# Mutational analysis of a nanobody against a Pyrobaculum PIN domain

The starting design is a 122-residue nanobody that sits against helices and neighbouring loops of a PIN domain-containing protein from Pyrobaculum. All structures and effects described here come from a predictive model and may not reflect real binding.

Target sequence: MTRGVVLGILDGELADVEREIVSGRLIPYISAVNLAEVEYVLRRRAGAEAASRVVDLLTKSRVFKVVDRLELHRAAAECKCKNAVAIGDCYAIALACLLGVKAYFRREVELERVVKRNRELEDVVYFI

Starting nanobody: QVQLVESGGGLVQAGASLRLSCAASGSLSTGFVNIMGWYRQAPGKQRELVAAILIADGTTNYADSVKGRFTISRDRAKNMVYLQMNSLKPEDTAVYYCNFLRILFGLIEESWGQGTQVTVSS

The two are predicted to dock like this:
Amino acid sequence: MTRGVVLGILDGELADVEREIVSGRLIPYISAVNLAEVEYVLRRRAGAEAASRVVDLLTKSRVFKVVDRLELHRAAAECKCKNAVAIGDCYAIALACLLGVKAYFRREVELERVVKRNRELEDVVYFI
Amino acid sequence: QVQLVESGGGLVQAGASLRLSCAASGSLSTGFVNIMGWYRQAPGKQRELVAAILIADGTTNYADSVKGRFTISRDRAKNMVYLQMNSLKPEDTAVYYCNFLRILFGLIEESWGQGTQVTVSS
Repeated sequence: MTRGVVLGILDGELADVEREIVSGRLIPYISAVNLAEVEYVLRRRAGAEAASRVVDLLTKSRVFKVVDRLELHRAAAECKCKNAVAIGDCYAIALACLLGVKAYFRREVELERVVKRNRELEDVVYFI
Repeated sequence: QVQLVESGGGLVQAGASLRLSCAASGSLSTGFVNIMGWYRQAPGKQRELVAAILIADGTTNYADSVKGRFTISRDRAKNMVYLQMNSLKPEDTAVYYCNFLRILFGLIEESWGQGTQVTVSS
């Protein structure tokens, strides 16, 4: 399950991130694979109908931009082969690399260890 | 970070009722997808969803095994979520955990309470 979101260049903590997105000053990006992860989490918790409705509202509101490109899938696969990182996290990292921005994650011990040992990931991944 | 404290568990006879409460400390902010719910874990079994509620609009979701017997509700002003458990059965015996889930665009934040024991004797 992916715990990251891809944002433009950003300073500050998560609370500031929410305000910046709501105000329209920052537009987050998400891969189609990571959006599918959001939906399946919602399906498990709120049921299929509510999950579909919520995801539809989020995508229609244009709160964030959905990316689904073959180039992204190839980059995510490469990330998975090089690193002990879940495939969903690889999608967030690959998307950030493709866009020239940072991938933002909640701190998590296993991911943080992998990132600290890999300069390429350290340049892209930001923990909040 | 959201902190959760459950209360209301206990030992009851089959057919009785209990009401569980979960107090959340912290902000249940607008603009997030916020879900609160109850999970339970019986000895030797995996933790399972019992009921969940979307905080913004009150939409509920129930496990089939509790439909018609349990009701989840929220008090947004008090940051409380309740589980009314009627017609309790021995198979409802478990530790009940309050759960909070917030989704921000792909960031997922989840918090669990410490749990409260519910024991239903035959």

Residues are numbered sequentially along each chain, not by an antibody scheme. The nanobody surrounds target R45 with I35, Y39, L49, N61, N99, L101 and E110, while its CDR2 residues D57 and T59 engage target R53. CDR3 lays I103, F105, L107 and I108 on hydrophobic surface. Each trial mutates the parent sequence, meaning the best design so far.

## Trial 1: L107→Y

The bottom line on L107→Y is poorer predicted binding. This CDR3 leucine lies against target V5 and I128, whereas tyrosine meets L10 and L14. The pose shifts and nanobody E109 stops resting against target R106, suggesting that the ring does not fit the original arrangement.

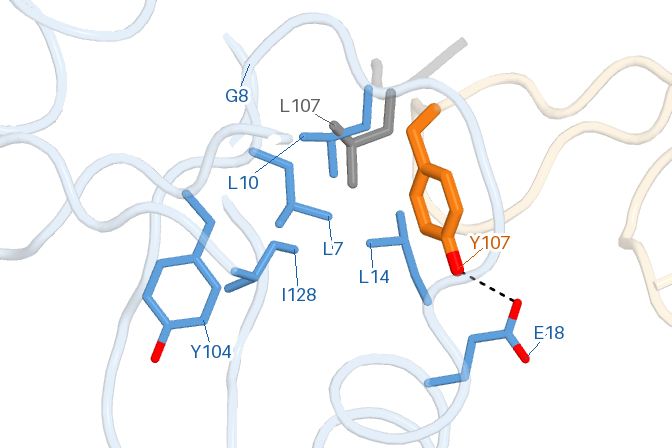
L107→Y near target L10, L14 and I128, with the old side chain gray, the new one orange and target residues blue. These views use one predicted model apiece and draw its polar contacts as dashes; the text follows the consensus of the predictions, so the two can differ.

## Trial 2: L54→I and G106→R

Built from the parent sequence, the L54→I, G106→R variant is predicted to be much the weaker binder. In the parent, CDR2 L54 contacts target A46, and CDR3 G106 grazes target R3, G4, I30 and V38. The variant cannot be placed reliably. Arginine may overcrowd the glycine's position, but the two mutations are not separated.

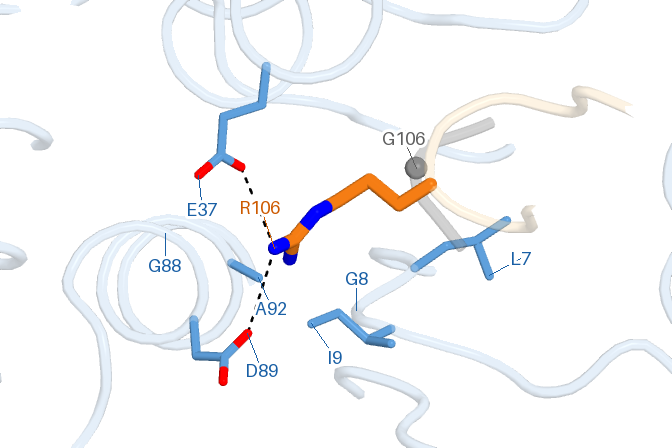
G106→R with target residues including L7, E37 and D89.

## Trial 3: L101→R

With L101→R, affinity is expected to fall sharply. The CDR3 leucine lies against target V41 and R45, and the variant has no dependable binding mode. A longer, positively charged side chain probably fits badly beside the target's arginine.

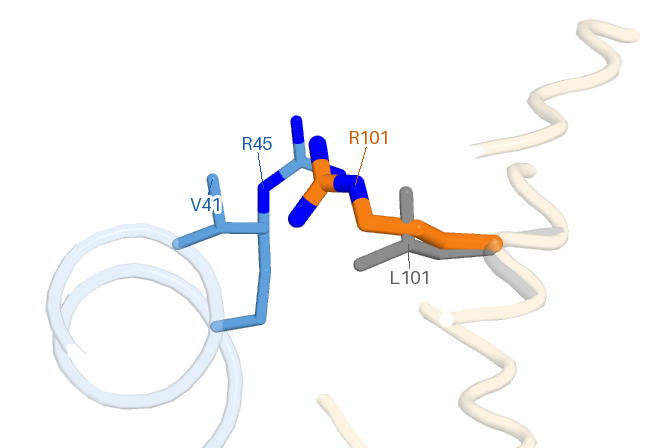
L101→R laid onto the parent's pose, with target V41 and R45.

## Trial 4: I108→F

For I108→F, the predicted effect on binding is favorable. In CDR3, isoleucine touches target V41, while phenylalanine also reaches M1 and V38. The broader hydrophobic coverage apparently outweighs the loss of nanobody L101's contact with V41. F108 is carried forward.

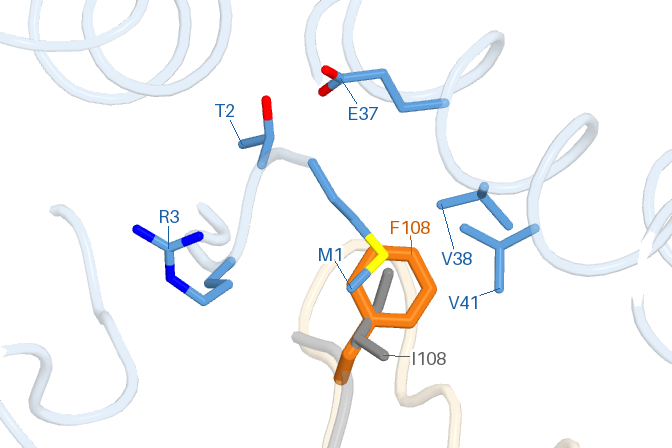
I108→F with target M1, V38 and V41.

## Trial 5: L107→E

The net result of L107→E is far poorer predicted binding. In the current parent, the leucine rests on target L14; with glutamate, no pose is trustworthy. A carboxylate is presumably costly to bury where a hydrocarbon side chain sat.

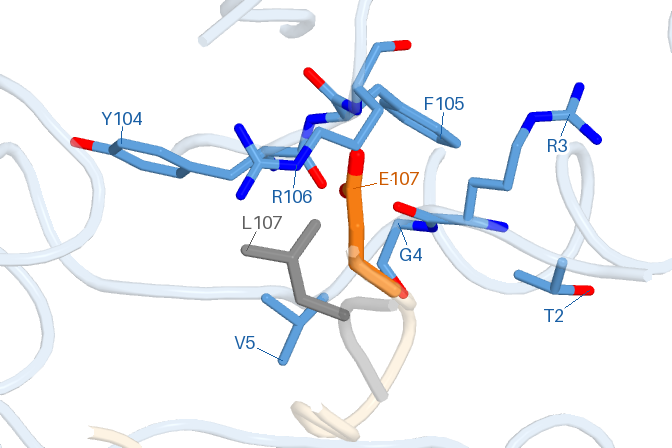
L107→E laid onto the parent's pose, with target G4, V5, Y104 and R106.

## Trial 6: F105→V and E109→D

The F105→V, E109→D variant is modelled as a stronger binder than its parent. F105 contacts target I21, P28, V63 and F64; valine keeps P28 and F64 and adds V5 and I30. Its CDR3 neighbour at 109 exchanges a contact with target L14 for a salt bridge to target R106.

Meanwhile, nanobody F32 moves from target E18 to I21 and L58, perhaps using room that valine frees, and nanobody I35 gains contact with target R45. Neither mutation can be credited alone, and both are kept.

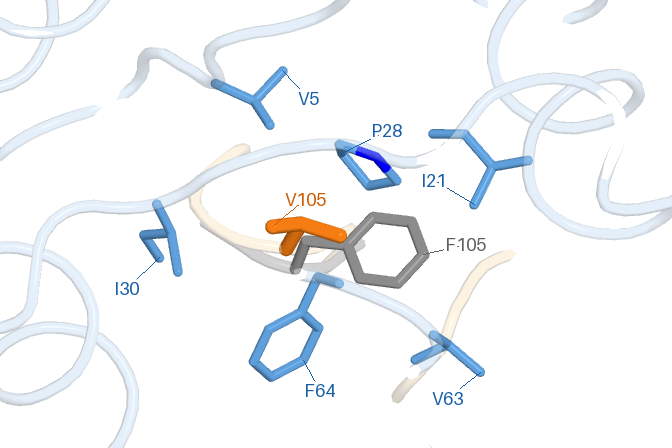
F105→V with target V5, P28, I30 and F64.

## Trial 7: V105→Y

Following V105→Y, affinity is predicted to decrease. Tyrosine gives up target V5 and I30 for I21, L58 and V63, and nanobody F32 loses I21. The two rings probably compete for the same hydrophobic patch.

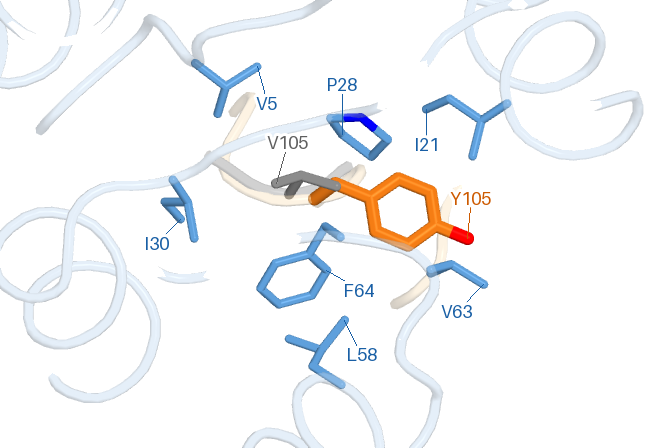
V105→Y with target I21, P28, L58, V63 and F64.

## Trial 8: E110→D

The computed verdict on E110→D is strongly unfavorable. The CDR3 glutamate forms a salt bridge with target R45, and the aspartate variant finds no convincing placement. Since charge is preserved, the likely problem is the shorter side chain's reach.

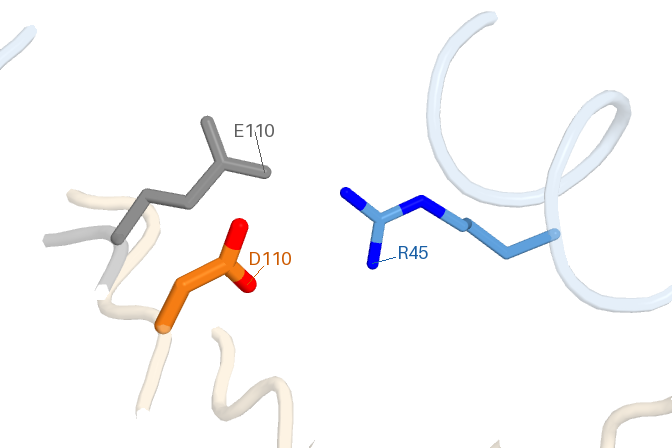
E110→D with target R45.

## Trial 9: L101→Y

L101→Y amounts to much poorer predicted binding. Leucine here touches target R45, and tyrosine adds V41, but nanobody Y39 and N61 no longer lie against R45. Nanobody F32 also loses target L58, which V33 picks up. Despite new contacts, the larger ring seems to disturb the enclosure around R45.

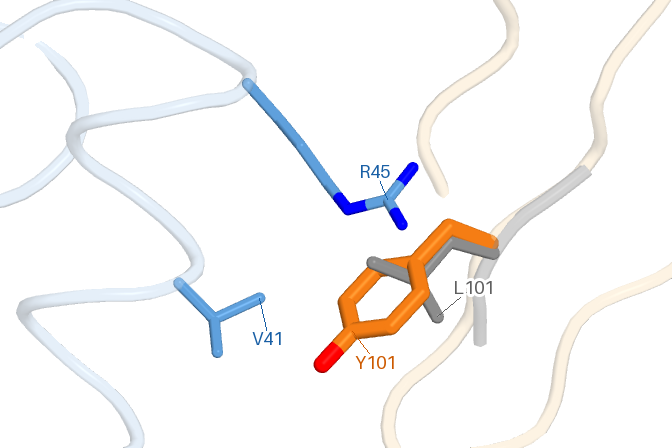
L101→Y with target V41 and R45.

## Trial 10: N99→S

Relative to the parent sequence, the N99→S variant is expected to bind far more weakly. This CDR3 asparagine hydrogen-bonds to target R45, and with serine the complex becomes uncertain. Serine is also polar but may be too short to supply that bond.

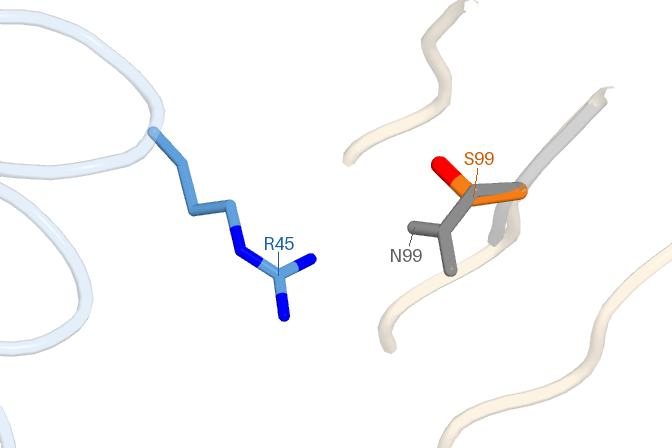
N99→S laid onto the parent's pose, with target R45.

## Trial 11: F32→W

Given F32→W, predicted affinity increases. The CDR1 phenylalanine covers target I21, L58 and V63, and tryptophan extends this to P28 and F64. Nanobody V105 cedes F64 but gains target V6 and I21, while nanobody L104 gains V22 and I103 loses V38. The indole plausibly fills the patch more completely, and W32 is retained.

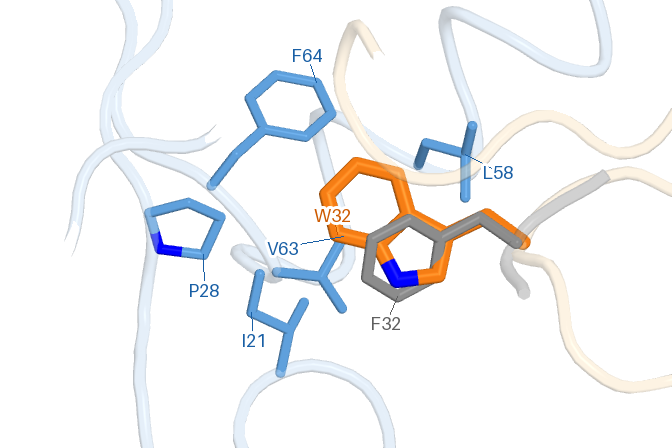
F32→W with target I21, P28, L58, V63 and F64.

## Trial 12: L104→F

The model judges L104→F unfavorable for binding. Both CDR3 side chains meet target E18, I21 and V22. However, nanobody V105 loses target V6 and I21, and nanobody G106 loses its backbone hydrogen bond to target V5. The ring appears to displace the loop without gaining partners.

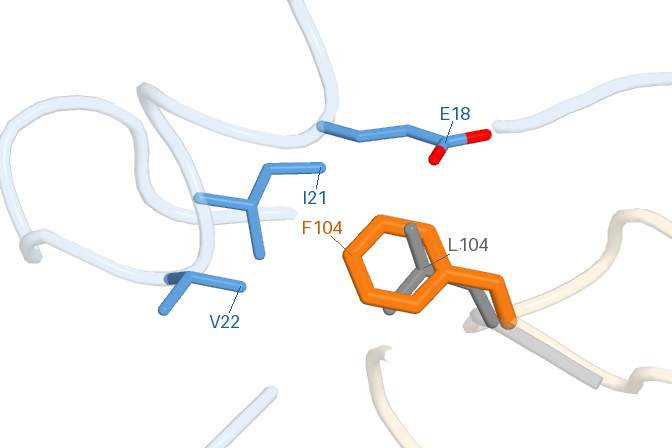
L104→F with target E18, I21 and V22.

## Trial 13: T30→N and L101→F

Together, T30→N and L101→F give far poorer predicted binding. In CDR1, threonine brushes target V22, while asparagine makes no persistent contact. F101 adds target V41 to R45, but nanobody I35 and Y39 stop lying against R45, and nanobody R102 loses its salt bridge with target E18. This resembles the disturbance caused by Y101, although the pair alone cannot establish the cause.

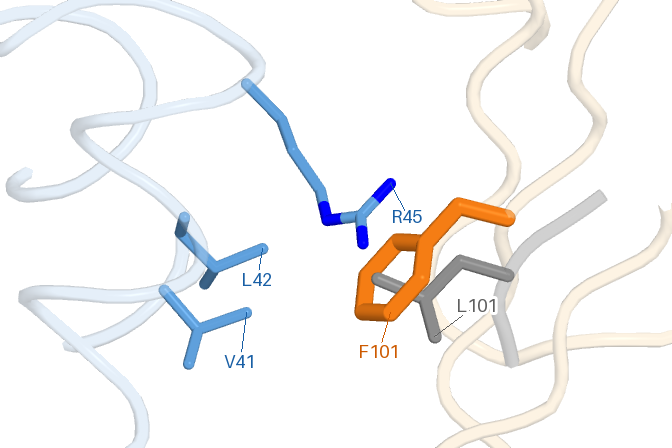
L101→F with target V41, L42 and R45.

## Trial 14: T30→N

The T30→N variant is predicted to bind about as well as the parent sequence. Either residue only skims target V22, and nanobody I103 regains V38. The mutation is not kept, and its neutrality points to L101→F as the source of the preceding loss.

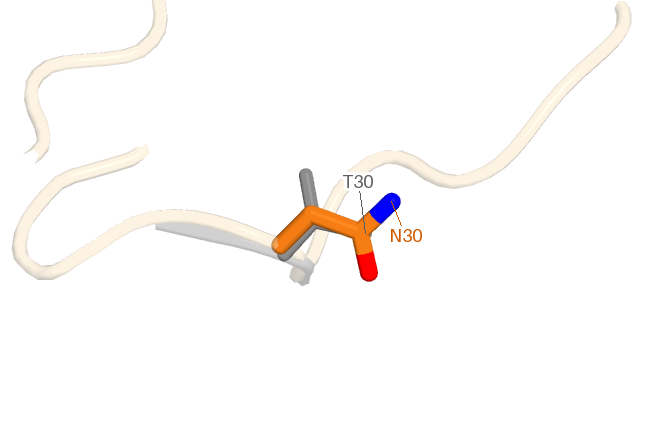
T30→N, with no target residue close enough to be drawn.

## Trial 15: F108→I

On reverting F108→I, affinity is expected to decline. Isoleucine retains target T2 and V41 but loses G4 and V38. Nanobody I103 picks up V38, yet I35 loses target R45 and L107 loses target R106. This agrees with trial 4, suggesting that the ring covers this surface better.

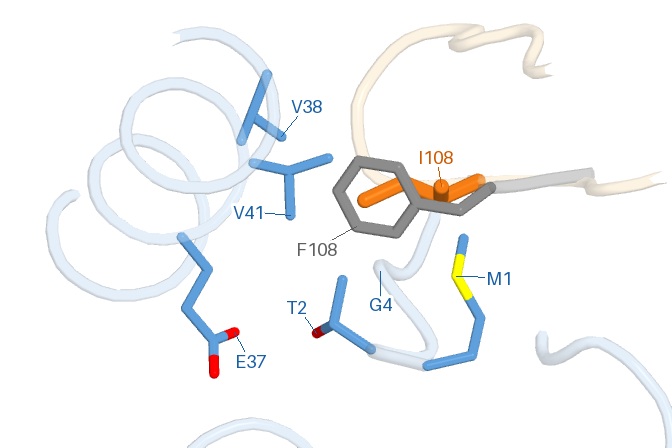
F108→I with target T2, G4, V38 and V41.

## The resulting design

The best design carries F32→W, F105→V, I108→F and E109→D. Its interface is modelled with confidence, and it is predicted to bind far better than the starting nanobody.

Final sequence: QVQLVESGGGLVQAGASLRLSCAASGSLSTGWVNIMGWYRQAPGKQRELVAAILIADGTTNYADSVKGRFTISRDRAKNMVYLQMNSLKPEDTAVYYCNFLRILVGLFDESWGQGTQVTVSS

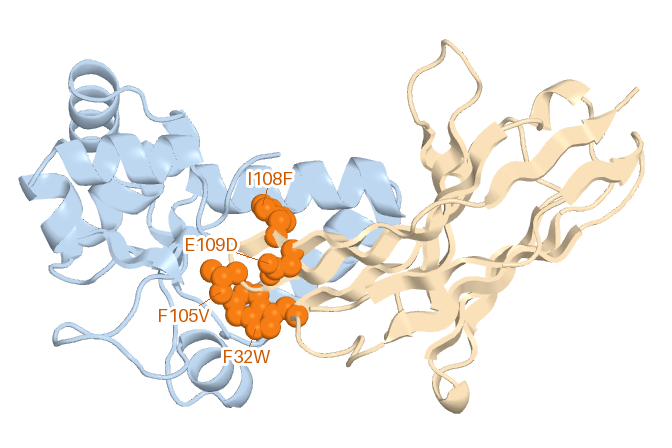
The final complex, with the target pale blue, the nanobody pale orange and side chains that differ from the start as orange spheres.

## What the target asks of a binder

The predictions favor preserving the enclosure around target R45: glutamate at nanobody position 110 for the salt bridge, asparagine at 99 for a hydrogen bond, and leucine at 101, supported by I35, Y39, L49 and N61. Shortening 99 or 110 and enlarging 101 are strongly disfavored. Nanobody D57 and T59 hold target R53, but neither is varied.

On hydrophobic surfaces, the predictions favor rings at particular sites: tryptophan at nanobody position 32 for the target's I21, P28, L58, V63 and F64 patch, and phenylalanine at 108 over target V38 and V41. Between them, CDR3 fares best with aliphatic L104, V105 and L107, while G106 bonds through its backbone to target V5. Nanobody D109 pairs with target R106, though its benefit is not separated from that of V105. The modelled results argue against phenylalanine at 104, tyrosine at 105 or 107, and negative charge at 107.